User: Which surface of this bacterial inorganic pyrophosphatase does the minibinder cover?

Target: MSFPAPFFKWRPHPWHGLEVGPDAPRLVYAYIELTPFDRVKYELDKKTGYLRVDRPNRTSSFAPTLYGFIPKTYCGDRVKAMMLGAKSGDSDPLDICVISERPINVGEVILKARVIGGLPMLDDNEADDKIIAILDNDAMWENVQDVSDLPVIMVNRLRHYFSTYKMLTPDEPPVKVSEAYGREHAEKVIEAAMADYAEQFGE

Starting binder: MRRRRARLIAEGEALLRTRRGRRVLLRMRGYFYDDGEELRLLRVRIYSPEGKVIYTYVIAISERQDPREVFREMFRDAARWVRRR

A model of the two together, with the target as the first chain:
């Protein structure tokens, strides 16, 4: 990882101070908030740029992949317009699930992620897409170019996880998670989120 | 849903000499974004002699920090770093 030398004692804000990627939307950076080994949901504290505890996991399930966000993205009106039924974007950075064959069990890491698709999600009428990507230079998955190249069970586990992870009681409805979309659509969603960011936070 | 924009709050400029004797023009601007609730960001931009932005650095500013004072400290740190080159 490379930081500017003159400001080494000043931690950059992970959302606003890291680059979107070396070749966005195809190859992006991901700031990892959560690993498959975590029993606690962490999320970015927008005010400080550190991770905070959101909640201990309420179910026995674990995230199936590394999970975090793409820096300098924002889910606003353009992202909403790409999601059927959405009333708004969720006003958060665009979320990303990163598949890695070798386990990574530490959060707050920056990684390069090669985009292969995404999951369209609607949560409280807000667009809440999850981009699906492969850890760059992963040897096991080097020939995967699109989510359709993955074993179906991997995609189904992601859909199951996100549809059920908030269900504490039988009367809580599942989150709507539709069929995964491929790389080309995911790249357009990322571009929309980059444009939403520029509009919301740009000069 | 209203967009909020950073505003220019500080500038710094100095002609410095490195340890190897090279002259470097350090030009920085600080922009402060404050949404009036919880989000406070200082965006620092460094400029080339031609006026092109060559680097942007963004940090969170706590409620107890004055963004102008933080900018001044960052400018001093950058100047020190240049001089040690």
């Amino acid at each position: 990882m490379s930081f500017p030398a003159p400001f080494f004692k000043w931690r950059p804000h992970p959302w606003h101070g890291l680059e979107v990627g070396p070749d966005a939307p195809r190859l992006v950076y991901a700031y990892i908030e959560l690993t498959p080994f975590d029993r606690v949901k962490y999320e970015l504290d927008k005010k400080t740029g550190y991770l905070r505890v959101d909640r201990p996991n309420r179910t026995s399930s674990f995230a199936p992949t590394l999970y975090g966000f793409i820096p300098k993205t924002y889910c606003g009106d353009r992202v909403k317009a790409m999601m059927l039924g959405a009333k708004s974007g969720d006003s958060d950075p665009l979320d990303i699930c990163v598949i890695s064959e070798r386990p990574i069990n530490v959060g707050e890491v920056i990684l390069k992620a090669r985009v292969i698709g995404g999951l369209p999600m609607l949560d409280d009428n807000e667009a809440d897409d999850k981009i699906i990507a492969i850890l760059d230079n992963d040897a096991m998955w080097e020939n995967v170019q699109d989510v359709s190249d993955l074993p179906v069970i991997m995609v189904n586990r992601l859909r199951h996880y996100f549809s059920t992870y908030k269900m504490l009681t039988p009367d809580e409805p599942p989150v709507k998670v539709s069929e995964a979309y491929g790389r080309e659509h995911a790249e357009k969603v990322i571009e929309a989120a980059m444009a939403d960011y520029a509009e919301q936070f740009g000069e | 849903m209203r967009r909020r924009r950073a505003r220019l709050i500080a500038e710094g400029e100095a002609l410095l000499r490195t340890r190897r004797g090279r002259r470097v023009l350090l030009r920085m601007r600080g922009y402060f974004y404050d949404d009036g609730e919880e989000l406070r960001l200082l965006r620092v931009r460094i400029y080339s002699p031609e006026g092109k932005v060559i680097y942007t650095y963004v940090i969170a500013i706590s409620e107890r920090q004055d963004p102008r004072e933080v900018f001044r400290e960052m400018f001093r740190d950058a100047a020190r770093w240049v001089r040690r080159r």

Model: It covers the target's N-terminal loop, including Phe7, Lys9, Trp10, His13 and His16, along with the Lys46–Thr48 loop and the C-terminal end around Phe201 and Glu203. The binder meets these mainly with two strands and a helix. All structures and effects here are computed rather than measured, by comparing predicted interfaces. Each candidate carries binder mutations and is judged against the parent, the best design so far.

User: What do Arg4→Leu, Tyr55→Trp and Ala60→Val do?

Model: The candidate ranks worse. In the parent, Tyr55 rests on target Pro4 and Phe7, Ala60 meets target Thr48, and Arg4 grazes target Gln200. The candidate cannot be placed reliably, so the cause is unclear.

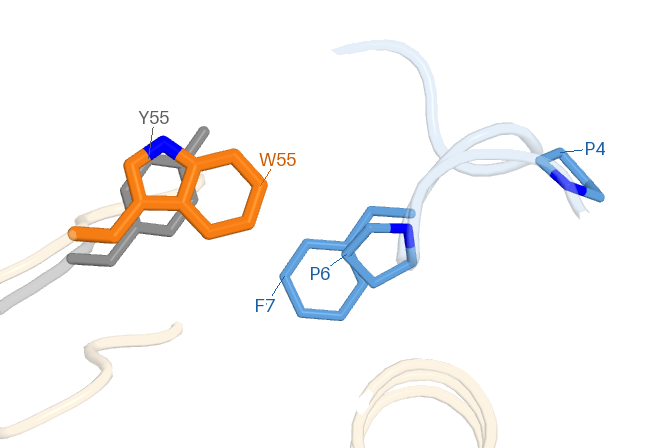
Tyr55→Trp near target Pro4, Pro6 and Phe7, with the old side chain gray, the new one orange and target residues blue. Each close-up shows one of several predicted models, with close polar atoms joined by dashes; only those that persist from model to model count as bonds in the text.

User: And Asp77→Val, in the helix?

Model: This is predicted to stabilize the complex, and it becomes the parent. Asp77 forms a salt bridge with target Lys9 and a hydrogen bond to target Trp10, whereas valine packs against the target's Pro6 and Trp10. Nonpolar contact with these rings seems to outweigh the polar bonds, even with binder Arg45 losing its salt bridge to target Glu203.

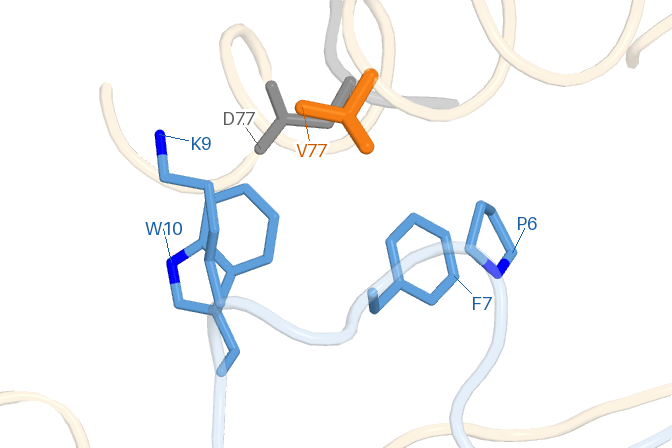
Asp77→Val beside target Pro6, Lys9 and Trp10.

User: How about Val58→Glu, Ala60→Tyr and Met74→Val?

Model: They are predicted to be strongly deleterious, and no dependable binding mode emerges. The parent's Val58 pairs its backbone with target His13, Ala60 sits against target Thr48, and Met74 covers target Phe7 and Trp10. Added charge, added bulk or lost reach could each be responsible.

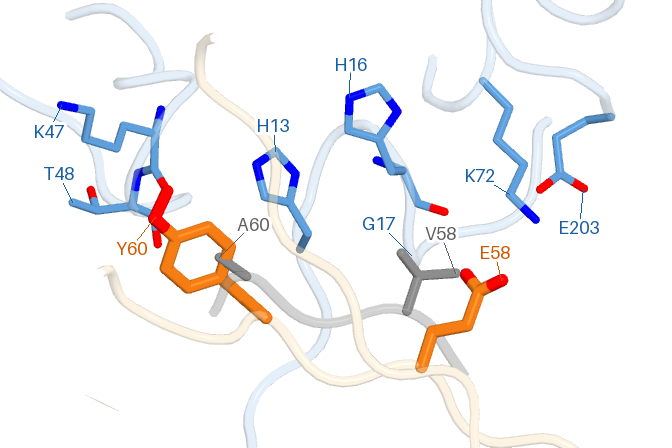
Val58→Glu and Ala60→Tyr near target His13, His16 and Thr48.

User: What about Ile46→Met, Val58→Arg and Trp81→Tyr?

Model: This set ranks worse. Met46 still touches target Phe7, and Tyr81 still touches target Pro6. Arg58 keeps the backbone pairing but brings a positive charge near target Lys72, so repulsion is a plausible cause.

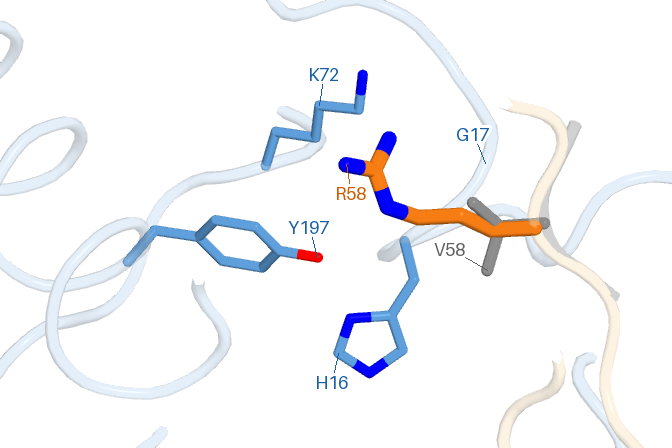
Val58→Arg near target His16, Gly17 and Lys72.

User: And Arg43→Ser, Tyr57→His and Val70→Lys?

Model: A large destabilization is predicted, with the binder's placement uncertain. In the parent, Arg43 bonds to target Glu203 and the Phe201 backbone, Tyr57 nestles among target Phe7, Trp10 and Pro12, and Val70 touches target Trp10. The smaller or charged replacements probably serve these sites poorly.

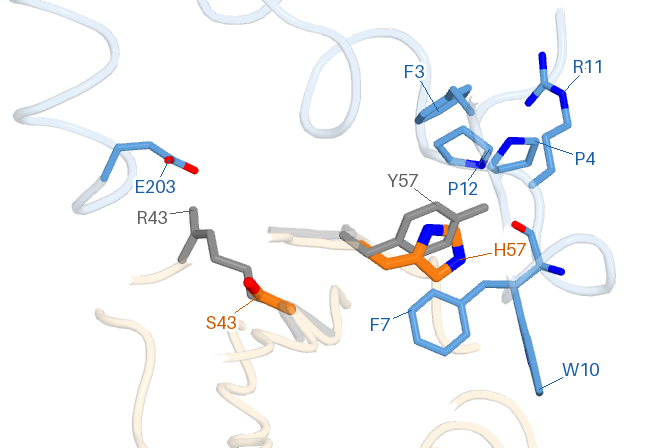
Tyr57→His and Arg43→Ser, laid onto the earlier design's pose, near target Phe7, Trp10 and Glu203.

User: What happens with Glu38→Leu, Tyr55→His and Ala78→Val?

Model: The candidate ranks far worse and has no trustworthy pose. In this parent, Glu38 touches target Lys46, Ala78 touches target Phe7, and Tyr55 lacks a steady partner. Valine might crowd Phe7, but the contacts cannot establish that.

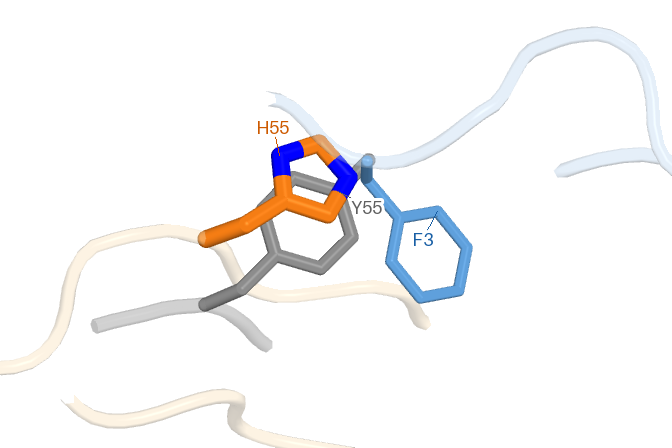
Tyr55→His near target Phe3.

User: How do Leu41→Lys, Tyr57→Thr and Glu73→Asp fare?

Model: They are predicted to be deleterious. Thr57 only brushes target Pro12, giving up tyrosine's broad packing and its hydrogen bonds to the target backbone. Lys41 loses target His13, and the shorter Asp73 loses the salt bridge to target Lys9. Any of these losses could contribute.

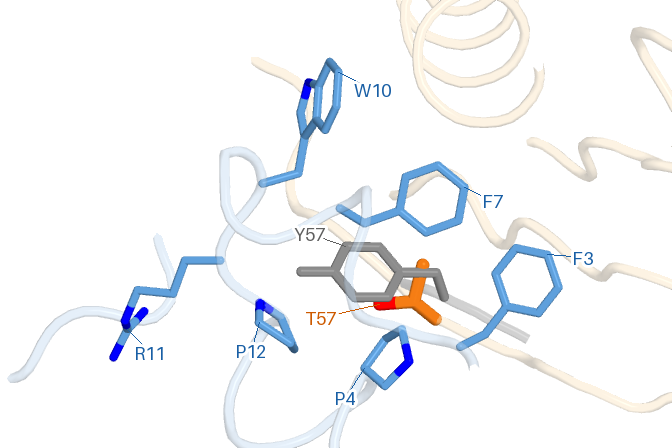
Tyr57→Thr among target Phe7, Trp10 and Pro12.

User: And Leu39→Gln, Ile46→Met and Val58→Thr?

Model: This candidate ranks far better, and all three mutations pass into the new parent. Gln39 adds a hydrogen bond to target His16. Thr58, similar to valine in shape but bearing a hydroxyl, keeps the pairing with target His13 and adds a bond to the His16 backbone. Met46 stays on target Phe7, while binder Ala6 gains a backbone bond to target Gly202. Neutral polar groups appear to suit the His16 region, though no mutation can be credited alone.

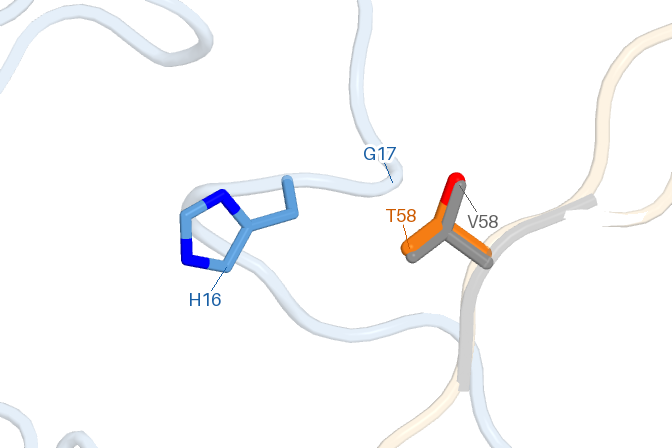
Val58→Thr beside target His16 and Gly17.

User: What does Ala6→Arg do?

Model: It is predicted to destabilize the complex. Arginine still bonds to the backbone of target Gly202, but alanine's backbone-to-backbone pairing is gone. That may matter, although contacts are gained elsewhere and the explanation is incomplete.

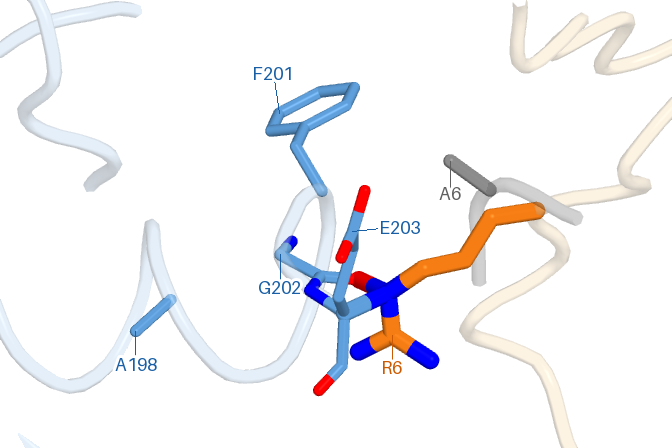
Ala6→Arg near target Phe201, Gly202 and Glu203.

User: And Ala6→Leu?

Model: The prediction is neutral, so alanine stays. Leucine gains packing on target Phe201 but loses the backbone bond to Gly202, perhaps an even trade.

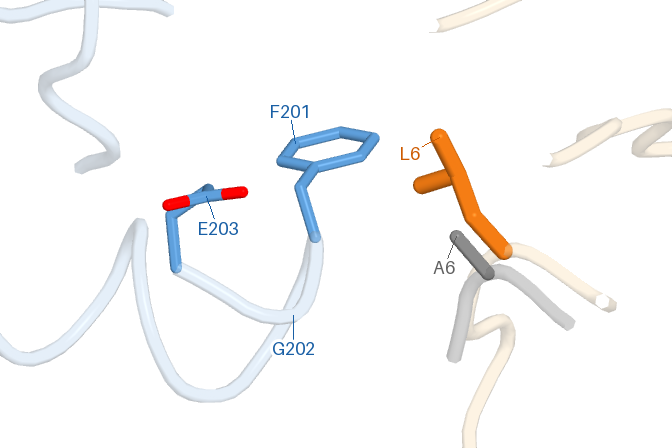
Ala6→Leu near target Phe201 and Gly202.

User: What about Ile59→Phe, Glu63→Asp and Met74→Leu?

Model: These are predicted to destabilize the complex greatly. Asp63 and Leu74 keep their predecessors' partners, and Phe59 spreads from target Trp10 onto Arg11 and Pro12. However, binder Tyr57 loses its packing and hydrogen bond with Trp10, suggesting that the new ring displaces a valuable neighbor.

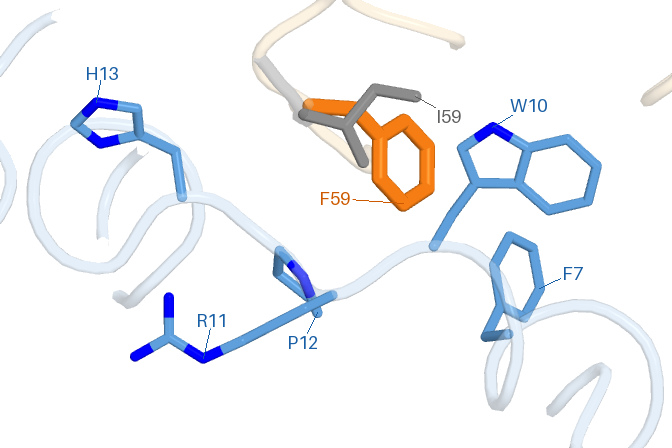
Ile59→Phe against target Trp10, Arg11 and Pro12.

User: How does Glu73→Phe compare?

Model: It ranks worse. Both side chains touch target Trp10, but only glutamate pairs with target Lys9. That salt bridge seems worth keeping, which also fits the earlier Asp73 candidate.

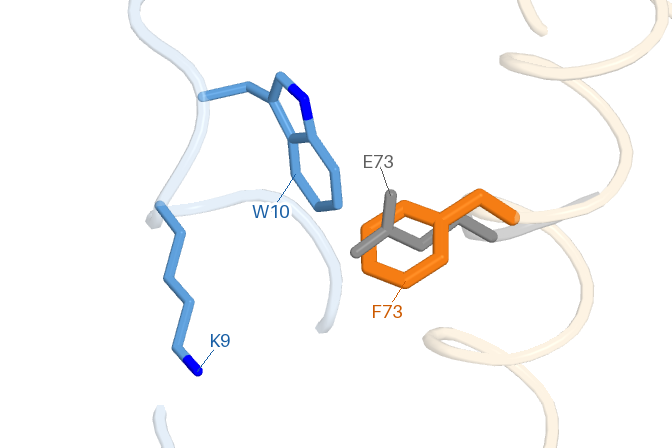
Glu73→Phe beside target Lys9 and Trp10.

User: And Arg2→Met, Arg45→Lys and Tyr55→Trp?

Model: The ranking is about level, and the parent stays. Binder position 2 has no lasting contact either way, Lys45 preserves the salt bridge to target Glu203, and Trp55 keeps target Phe7 while trading Ala5 for Phe3. The chemistry is largely conserved.

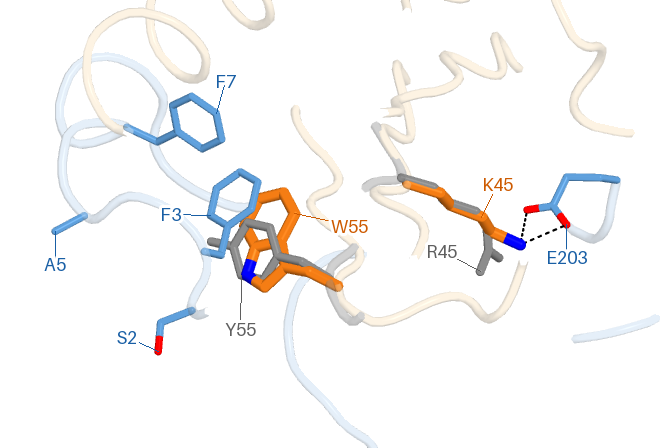
Tyr55→Trp and Arg45→Lys near target Phe3, Phe7 and Glu203.

User: What follows from Met46→Asp, Ala60→Gln and Glu63→Gly?

Model: The predicted effect is strongly deleterious. Charged Asp46 abandons target Phe7, and Gly63 cannot form glutamate's salt bridge to target Lys47. Gln60 shifts from target Thr48 to a hydrogen bond with the Lys47 backbone, apparently too little compensation.

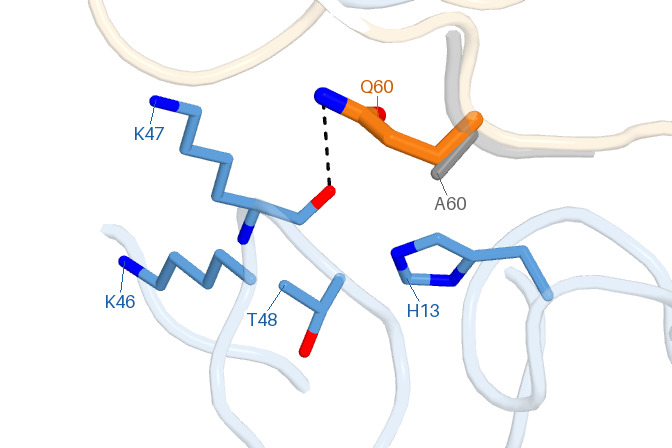
Ala60→Gln near target Lys46, Lys47 and Thr48.

User: And Val70→Tyr, Met74→Ile and Val77→Leu?

Model: Together they rank worse. Tyr70 gains packing on target Trp10 and Leu77 reaches target Pro6 and Lys9, but Ile74 and binder Ala78 both lose target Phe7. Covering that ring may matter more than adding bulk nearby.

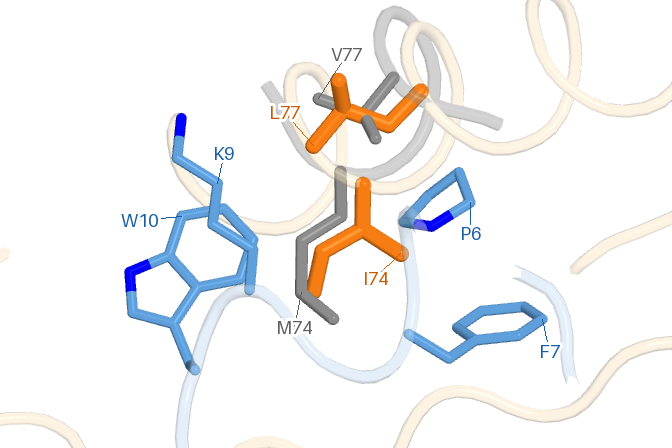
Val77→Leu and Met74→Ile near target Pro6, Phe7, Lys9 and Trp10.

User: What about Trp81→Tyr alone?

Model: It is predicted to be neutral and is not kept. Tyrosine retains target Pro6 and exchanges Phe3 for Ala5, so either aromatic side chain seems adequate.

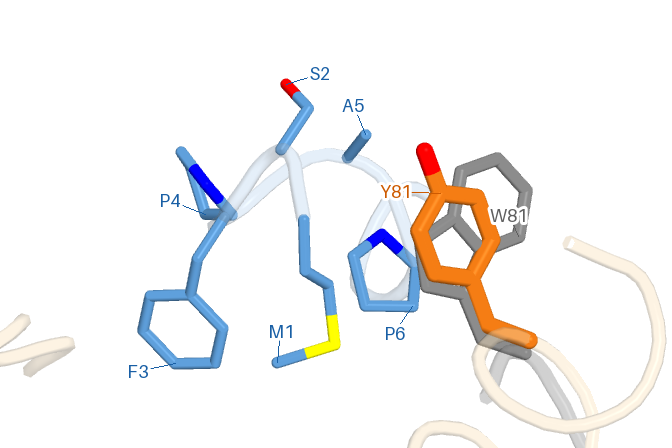
Trp81→Tyr near target Phe3, Ala5 and Pro6.

User: And Arg84→Glu?

Model: The ranking hardly moves, leaving the parent unchanged. Neither side chain has a stable target contact, which probably explains why reversing the charge matters little.

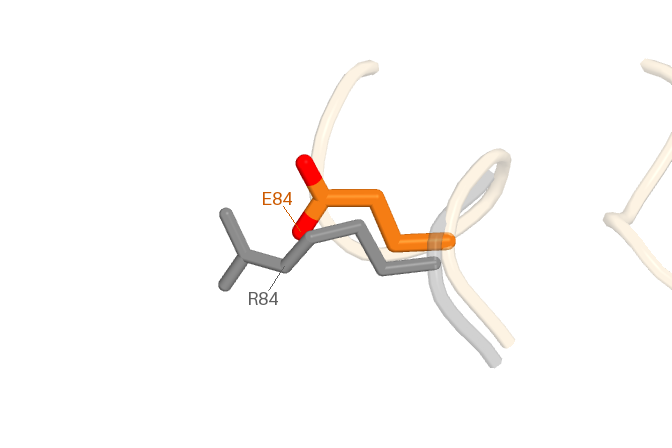
Arg84→Glu, with no target residue close enough to be drawn.

User: How about Ala6→Leu, Ile54→Tyr and Arg85→Gln?

Model: The combination is predicted to be beneficial and becomes the parent. Leu6 now packs on target Phe201 while keeping the backbone bond to Gly202, and binder Arg43 gains a hydrogen bond to target Tyr197. Tyr54 and Gln85 make no steady contact. Since Leu6 alone is neutral, they may help indirectly, but the contacts do not show how.

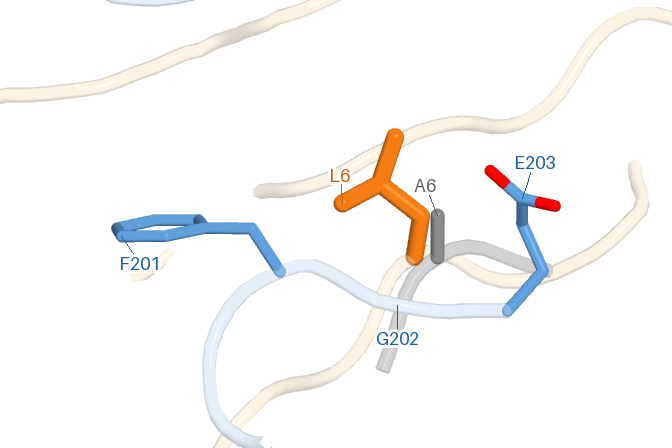
Ala6→Leu beside target Phe201, Gly202 and Glu203.

User: Which design is best overall?

Model: That last candidate, which ranks far better than the start and has a confidently predicted interface. It carries Ala6→Leu, Leu39→Gln, Ile46→Met, Ile54→Tyr, Val58→Thr, Asp77→Val and Arg85→Gln.

Final binder: MRRRRLRLIAEGEALLRTRRGRRVLLRMRGYFYDDGEEQRLLRVRMYSPEGKVYYTYTIAISERQDPREVFREMFRVAARWVRRQ

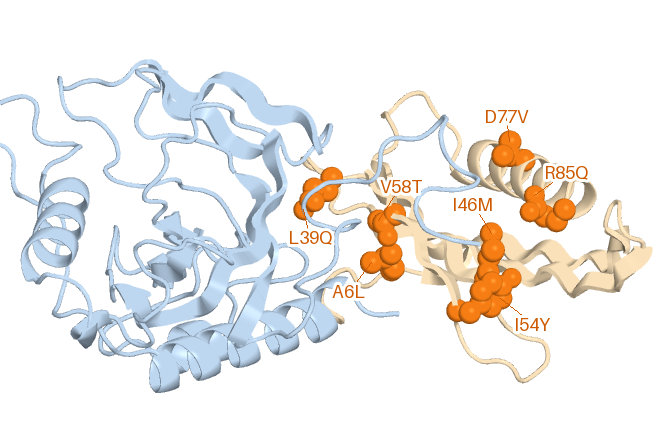
The final complex, with the target pale blue, the binder pale orange and side chains that differ from the start as orange spheres.

User: So what does this target want from a binder?

Model: The predictions favor hydrophobic cover for target Pro6, Phe7 and Trp10, supplied by binder Met46, Ile59, Met74, Val77, Ala78 and an aromatic at 81. Binder Tyr57 adds both ring packing and hydrogen bonds to the target backbone. Near target His13 and His16, they favor backbone pairing and neutral polar side chains, as in binder Thr58 and Gln39. Binder Leu6 can cover target Phe201, ideally with its backbone bond to Gly202 intact.

Around this core, they favor complementary charges: binder Glu73 for target Lys9, an acid at 63 for target Lys47, and basic residues at 43 and 45 for target Glu203.

They disfavor arginine at binder position 6 and phenylalanine at 73. More tentatively, since these changes come in groups, they argue against charge at 46 or 58, a smaller residue at 57, added bulk at 59 or 60, and replacing Met74.